The target is the ATP synthase epsilon chain from Actinomycetes.

Target sequence: MALNVEVVSTDQTLWSGEAVTAVVPAADGEMGILPGHSPVLAVLRQGSVRITPSSGEKVSFDVVGGFVSFDHDSLTVVVEKQEIEIEGMARVAAPESEDAGAEQAPAGH

Starting minibinder sequence: SKERRYKRLLRRAERRLRAFIKAKGRREGVKITDKEIDEFLERMRKEMLENANYNETRDQVFYFMAVAANAFVREMKAAQQ

In silico complex, binder last:
Amino acid sequence: MALNVEVVSTDQTLWSGEAVTAVVPAADGEMGILPGHSPVLAVLRQGSVRITPSSGEKVSFDVVGGFVSFDHDSLTVVVEKQEIEIEGMARVAAPESEDAGAEQAPAGH
Amino acid sequence: SKERRYKRLLRRAERRLRAFIKAKGRREGVKITDKEIDEFLERMRKEMLENANYNETRDQVFYFMAVAANAFVREMKAAQQ
């Protein structure tokens, strides 16, 4: 059978449909998910979410994090997108900036 | 501060969990209202803050909250038969 997949961000669905495989950047390394796979709950690291739809046209999403849930051939991928379009205003009011600004994380990745 | 960083991680996780709960509920045919999600997230936030280890990594925080959110969706599904 196929996977029933939904890839979402915090405010919108990025992709939804049937797929033959999905590859996600789990914290321990890339994880491939196929129909019939055992249940999965995992945190995603920075990497690429790759979907092979039943139609055959591959889709890829660059992510900075998130998590994935798989059960009963239903795959839900929640992704953190890069916040490029809004991030330029991240320092307007916050004294302890939490965004990927200059000061907040001297030990960044 | 480590406490402010931790609270920031919680807010980021909450946004992801809201999206997760909605998506998983839709995929599994479970109706979950925004009010129910808000109440769950508020309860989860309180529990995480009460038991906070401010040195936890982003992945650890997300994992704990994701486990709870997954259980929440399962409970809501069971309640609807």

All structures and outcomes here are computed rather than measured, with each effect drawn from a comparison of predicted interfaces.

The first variant puts methionine in place of Arg27, in helix 1 of the binder. It is predicted to bind the target more strongly than the starting design. Arg27 lies against the target's Asn4 and Glu6 and forms a salt bridge with the latter. Methionine gives up the salt bridge but keeps both neighbours and adds the target's Val5 and Ser74. A flexible, uncharged chain fitted along these strands is apparently worth more than the charge pair. This variant becomes the reference, the best design so far, on which the next substitution is made.

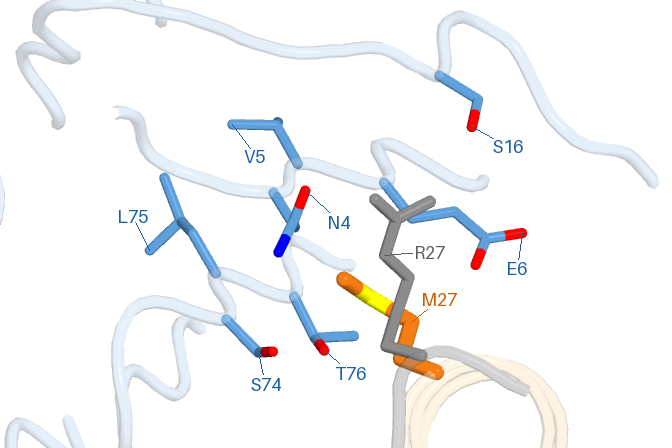
Methionine (orange) in place of the binder's Arg27 (gray), with target residues in blue, including Asn4, Val5, Glu6 and Ser74. The close-ups each come from a single predicted structure, whose polar contacts are dashed; only those that persist from model to model count as bonds in the text.

Next comes leucine in place of Arg16, also in helix 1. In this binder, the substitution greatly boosts predicted binding. The arginine rests on the target's Val78 and Glu80, pairing its charge with the glutamate. Leucine touches both, without the salt bridge, and meets the target's Thr10, as the binder's Arg15 now does too. The likely lesson is that this patch rewards burial of a hydrophobic side chain, even with an acidic residue close by. Leu16 joins Met27 in the reference.

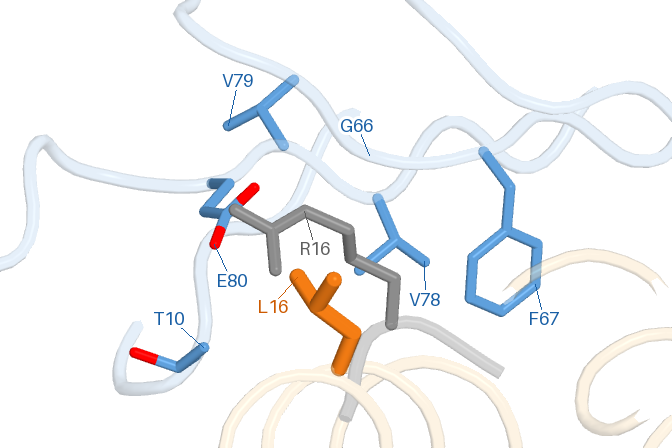
Leucine in place of the binder's Arg16, with the target's Thr10, Phe67, Val78 and Glu80.

With asparagine in place of Asp59, in the binder's helix 3, affinity is estimated to be close to that of the reference. Both side chains only graze the target's Ala27 and Val43, so the lost charge probably has little to act on. The binder's Tyr63 picks up a contact with the target's Leu41, to no evident benefit. Asp59 stays.

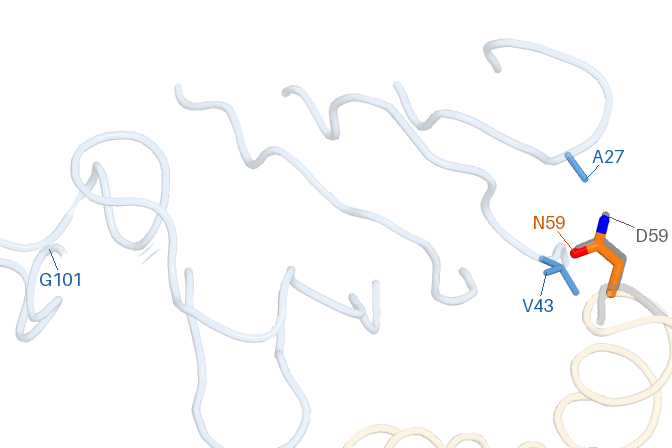
Asparagine in place of the binder's Asp59, near the target's Ala27 and Val43.

The variant with glutamine in place of the binder's Met27 is predicted to bind about as strongly as the reference. In the reference, methionine spans the target's Asn4 to Glu6 and Ser74 to Thr76. Glutamine stays against Glu6 and hydrogen-bonds to Thr76 and to the backbone of Asn4 and Leu75. Polar bonds from a similarly sized side chain seem able to make up for lost packing. Met27 is retained.

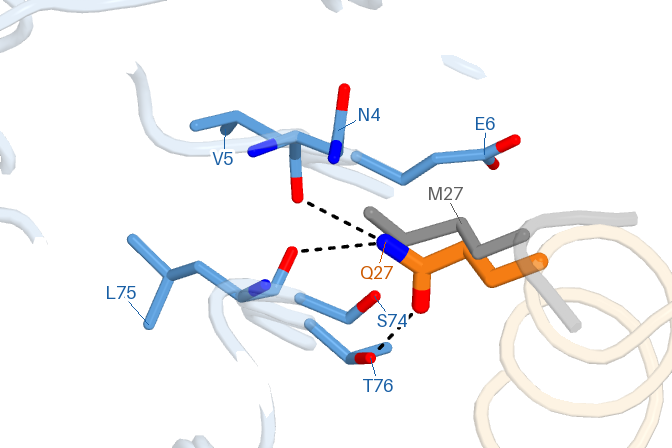
Glutamine in place of the binder's Met27, with the target's Asn4, Glu6, Leu75 and Thr76.

In this binder, valine in place of Leu16 reduces predicted binding. Leucine covers the target's Thr10, Val78 and Glu80, whereas valine keeps the last two and exchanges Thr10 for Phe67. A salt bridge also appears between the binder's Arg58 and the target's Glu80, but does not compensate. Valine is shorter and branches next to the backbone, which suits a helix less well, so both reach and helix preference may contribute. The reference keeps Leu16.

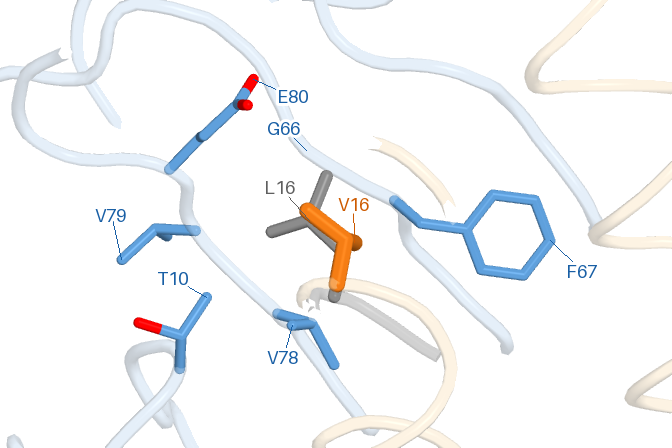
Valine in place of the binder's Leu16, with the target's Thr10, Phe67, Val78 and Glu80.

In helix 2 of the binder, leucine in place of Glu47 gives an estimated affinity close to that of the reference. Neither residue makes lasting contact with the target, which is probably why even a switch from charged to hydrophobic has so little effect. The substitution is not carried forward.

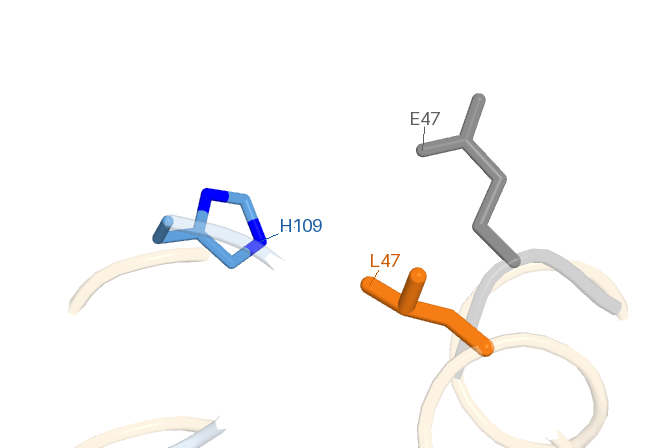
Leucine in place of the binder's Glu47, with the target's His109.

Back in helix 1, the variant with tyrosine in place of Met27 is expected to bind less strongly than the reference. Of the target residues that methionine covers, Asn4 to Glu6 and Ser74 to Thr76, tyrosine keeps only Ser74, while adding a hydrogen bond to the backbone of the target's His72. The rigid ring presumably cannot follow this surface as methionine and glutamine can. Met27 remains.

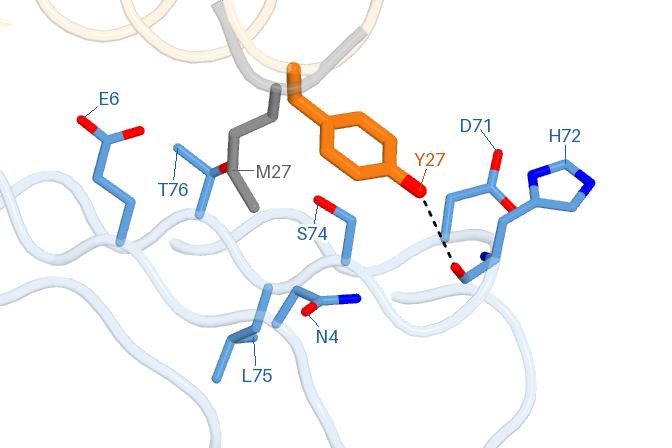
Tyrosine in place of the binder's Met27, with the target's Asn4, Glu6, His72 and Ser74.

Histidine in place of Phe20, in the binder's helix 1, leaves predicted binding essentially unaltered. Phenylalanine sits on the target's Phe67, Ser69, Thr76 and Val78. Histidine retains all but Ser69, and the binder's Tyr63 gains contact with the target's Leu41. On this mixed surface of hydrophobic and hydroxyl-bearing residues, a smaller, more polar ring appears to do much the same job. The reference keeps Phe20.

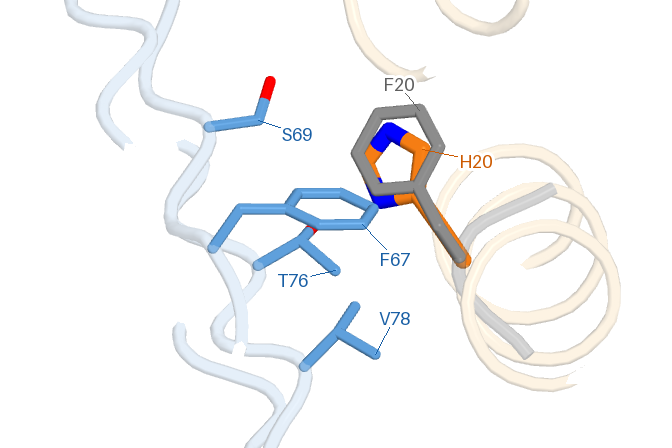
Histidine in place of the binder's Phe20, with the target's Phe67, Ser69, Thr76 and Val78.

With tyrosine in place of Arg12, earlier in the same helix, affinity is estimated to be lower than that of the reference. Arg12 forms a salt bridge with the target's Glu80, while tyrosine merely leans against it. The binder's Arg58 now pairs with Glu80, yet the deficit remains. Compare binder position 16, where replacing an arginine paired with the same glutamate is favorable: the value of a salt bridge seems to depend on where it sits and what replaces it. Arg12 is kept.

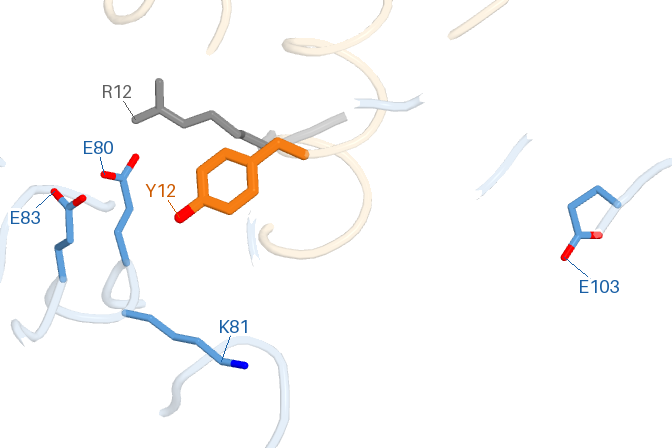
Tyrosine in place of the binder's Arg12, with the target's Glu80, Lys81 and Glu83.

The variant with glutamate in place of Gln60, in the binder's helix 3, is modelled as binding about as strongly as the reference. Neither side chain engages the target consistently. Elsewhere, the target's Phe67 loses contact with the binder's Phe20 and gains it with the binder's Phe62, with no apparent net effect. The reference is unchanged.

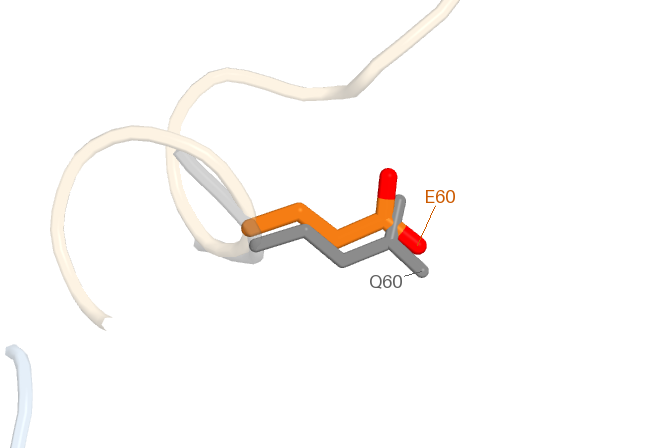
Glutamate in place of the binder's Gln60, with no target residue near enough to be drawn.

Near the start of helix 1, phenylalanine in place of Arg4 does not appreciably alter computed binding. The arginine has no settled partner on the target, and the ring finds none either. A large hydrophobic group generally helps only when it has a surface to bury itself against. Arg4 stays in the binder.

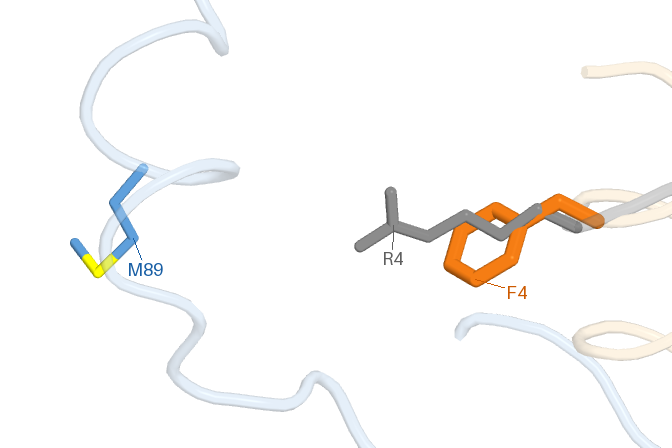
Phenylalanine in place of the binder's Arg4, with the target's Met89.

For leucine in place of the binder's Asp59, the estimated affinity is close to that of the reference. Where aspartate only brushes the target's Ala27 and Val43, leucine settles against both. The chemistry looks well matched, and the contacts do not explain why it brings no gain. Asp59 is again retained.

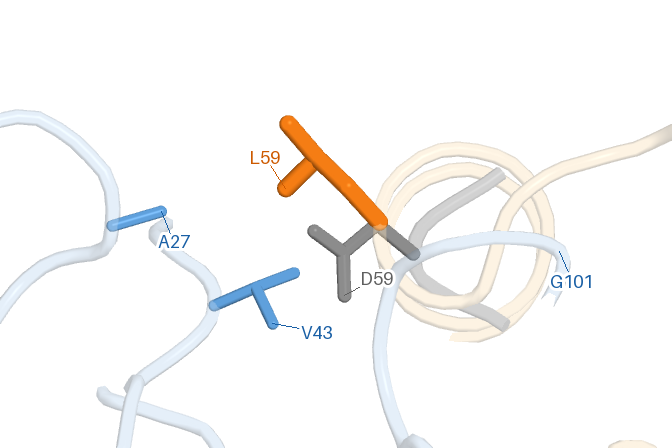
Leucine in place of the binder's Asp59, with the target's Ala27 and Val43.

One position earlier in helix 3, methionine in place of Arg58 gives a variant predicted to bind less strongly than the reference. Arginine hydrogen-bonds to the backbone of the target's Leu44 and Val64. The methionine side chain cannot donate such bonds and makes no stable contact of its own. This suggests that a nonpolar group is poorly suited to the site, although the lost bonds need not be the whole cause. The reference keeps Arg58.

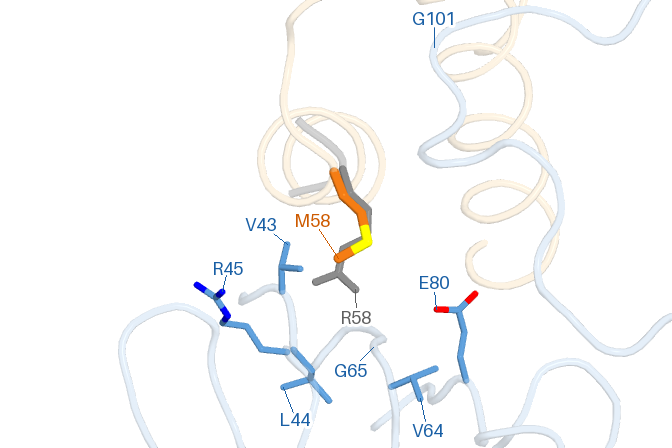
Methionine in place of the binder's Arg58, with the target's Leu44, Arg45 and Val64.

Further along helix 3, leucine in place of Ala66 boosts predicted binding. Alanine reaches only the target's Phe67, while leucine extends to Leu41 and Ala42 as well. The surroundings adjust: the binder's Phe62 takes over from its Phe20 on the target's Phe67, its Asn70 replaces its Val67 on the target's Leu41, and its Arg15 leaves the target's Thr10. The larger side chain probably fills hydrophobic space that a methyl group leaves empty. Leu66 enters the reference alongside Leu16 and Met27.

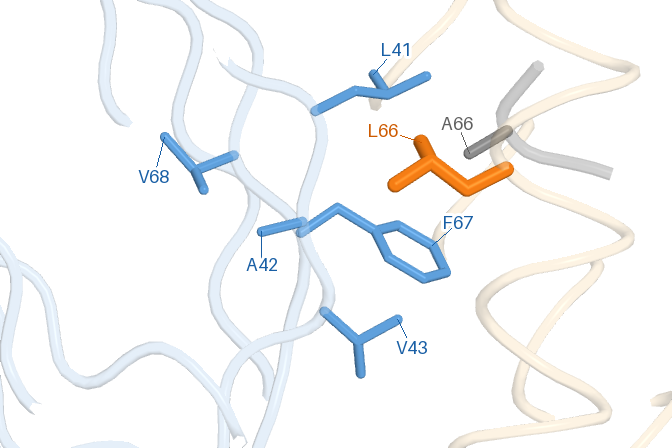
Leucine in place of the binder's Ala66, with the target's Leu41, Ala42 and Phe67.

With tyrosine in place of Glu28, in the binder's helix 1, affinity is estimated to be close to that of the new reference. Glu28 lies near the target's Asp71, an unfavorable pairing of negative charges in principle. Tyrosine hydrogen-bonds to that aspartate instead, and the binder's Lys24 comes to rest against the target's Ser69 and Thr76. These contacts look helpful, so they leave the neutral outcome unexplained. Glu28 stays.

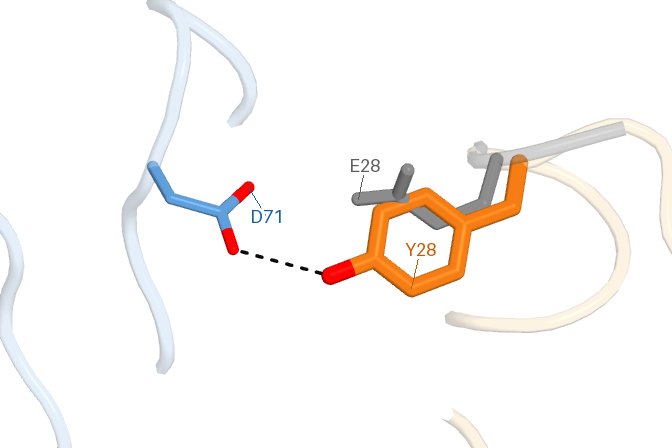
Tyrosine in place of the binder's Glu28, beside the target's Asp71.

The variant with glutamate in place of Arg8, in the same helix, is expected to bind about as strongly as the reference. Neither residue holds a contact with the target, so the reversed charge probably lies too far from the interface to matter. The substitution is set aside.

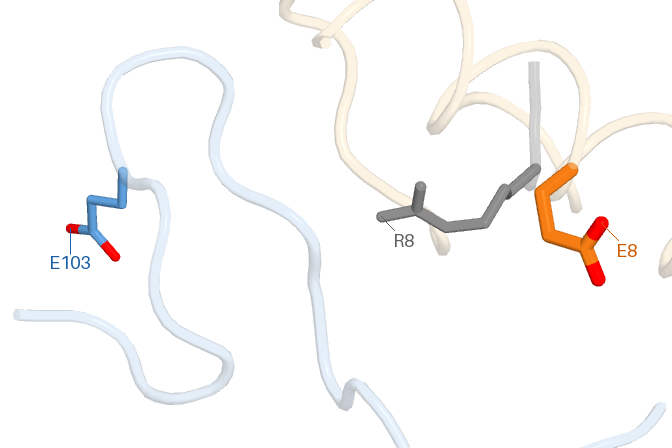
Glutamate in place of the binder's Arg8, with the target's Glu103.

In this binder, glutamine in place of Arg58 leaves predicted binding about the same. The hydrogen bonds to the backbone of the target's Leu44 and Val64 disappear, and glutamine finds no regular partner. A salt bridge between the binder's Arg15 and the target's Glu83 is also lost. Since methionine loses the same backbone bonds and fares worse, those bonds alone cannot explain both results. Glutamine's polarity may be better tolerated, but the comparison is imperfect because Leu66 is now present. Arg58 is retained.

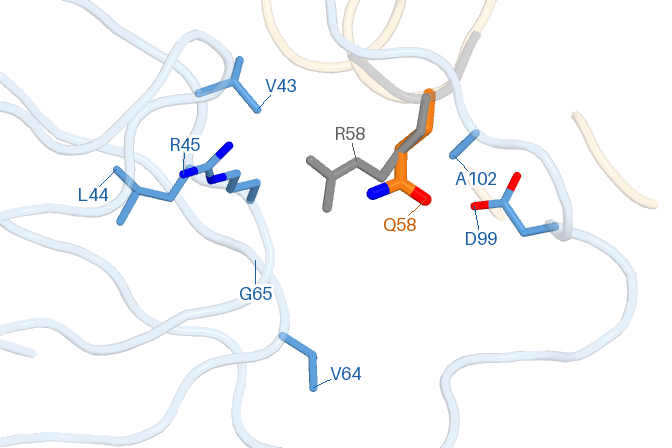
Glutamine in place of the binder's Arg58, with the target's Leu44, Arg45 and Val64.

The best design overall carries leucine in place of Arg16, methionine in place of Arg27 and leucine in place of Ala66. It is predicted to bind far more strongly than the starting design, and its interface is modelled with confidence.

Final sequence: SKERRYKRLLRRAERLLRAFIKAKGRMEGVKITDKEIDEFLERMRKEMLENANYNETRDQVFYFMLVAANAFVREMKAAQQ

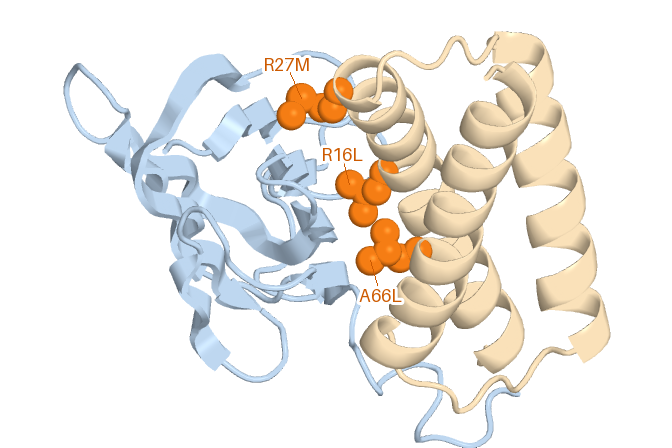
The whole final complex, with the target in pale blue, the binder in pale orange and the substituted side chains Leu16, Met27 and Leu66 as orange spheres.

Against this target, the predictions favor well-fitted hydrophobic side chains, presented by helices 1 and 3 to the target's strands. The largest gain comes from leucine at binder position 16, which in the final design meets the target's Phe67, Val78 and Glu80. Position 66 favors leucine over alanine against the target's Leu41, Ala42 and Phe67. Position 27 suits a flexible, uncharged side chain, methionine or glutamine, beside the target's Asn4 and Glu6, and position 20 accepts phenylalanine or histidine over the target's Thr76 and Val78. Around this core, the predictions favor arginine at binder position 12, paired with the target's Glu80, and a polar residue, arginine or glutamine, at 58.

The binder residues to avoid, by the same predictions, are arginine or valine at 16, arginine or tyrosine at 27, tyrosine at 12 and methionine at 58. Little is expected from the substitutions tried at 28 and 59, even those that add contacts, or at 4, 8, 47 and 60, which have no lasting hold on the target.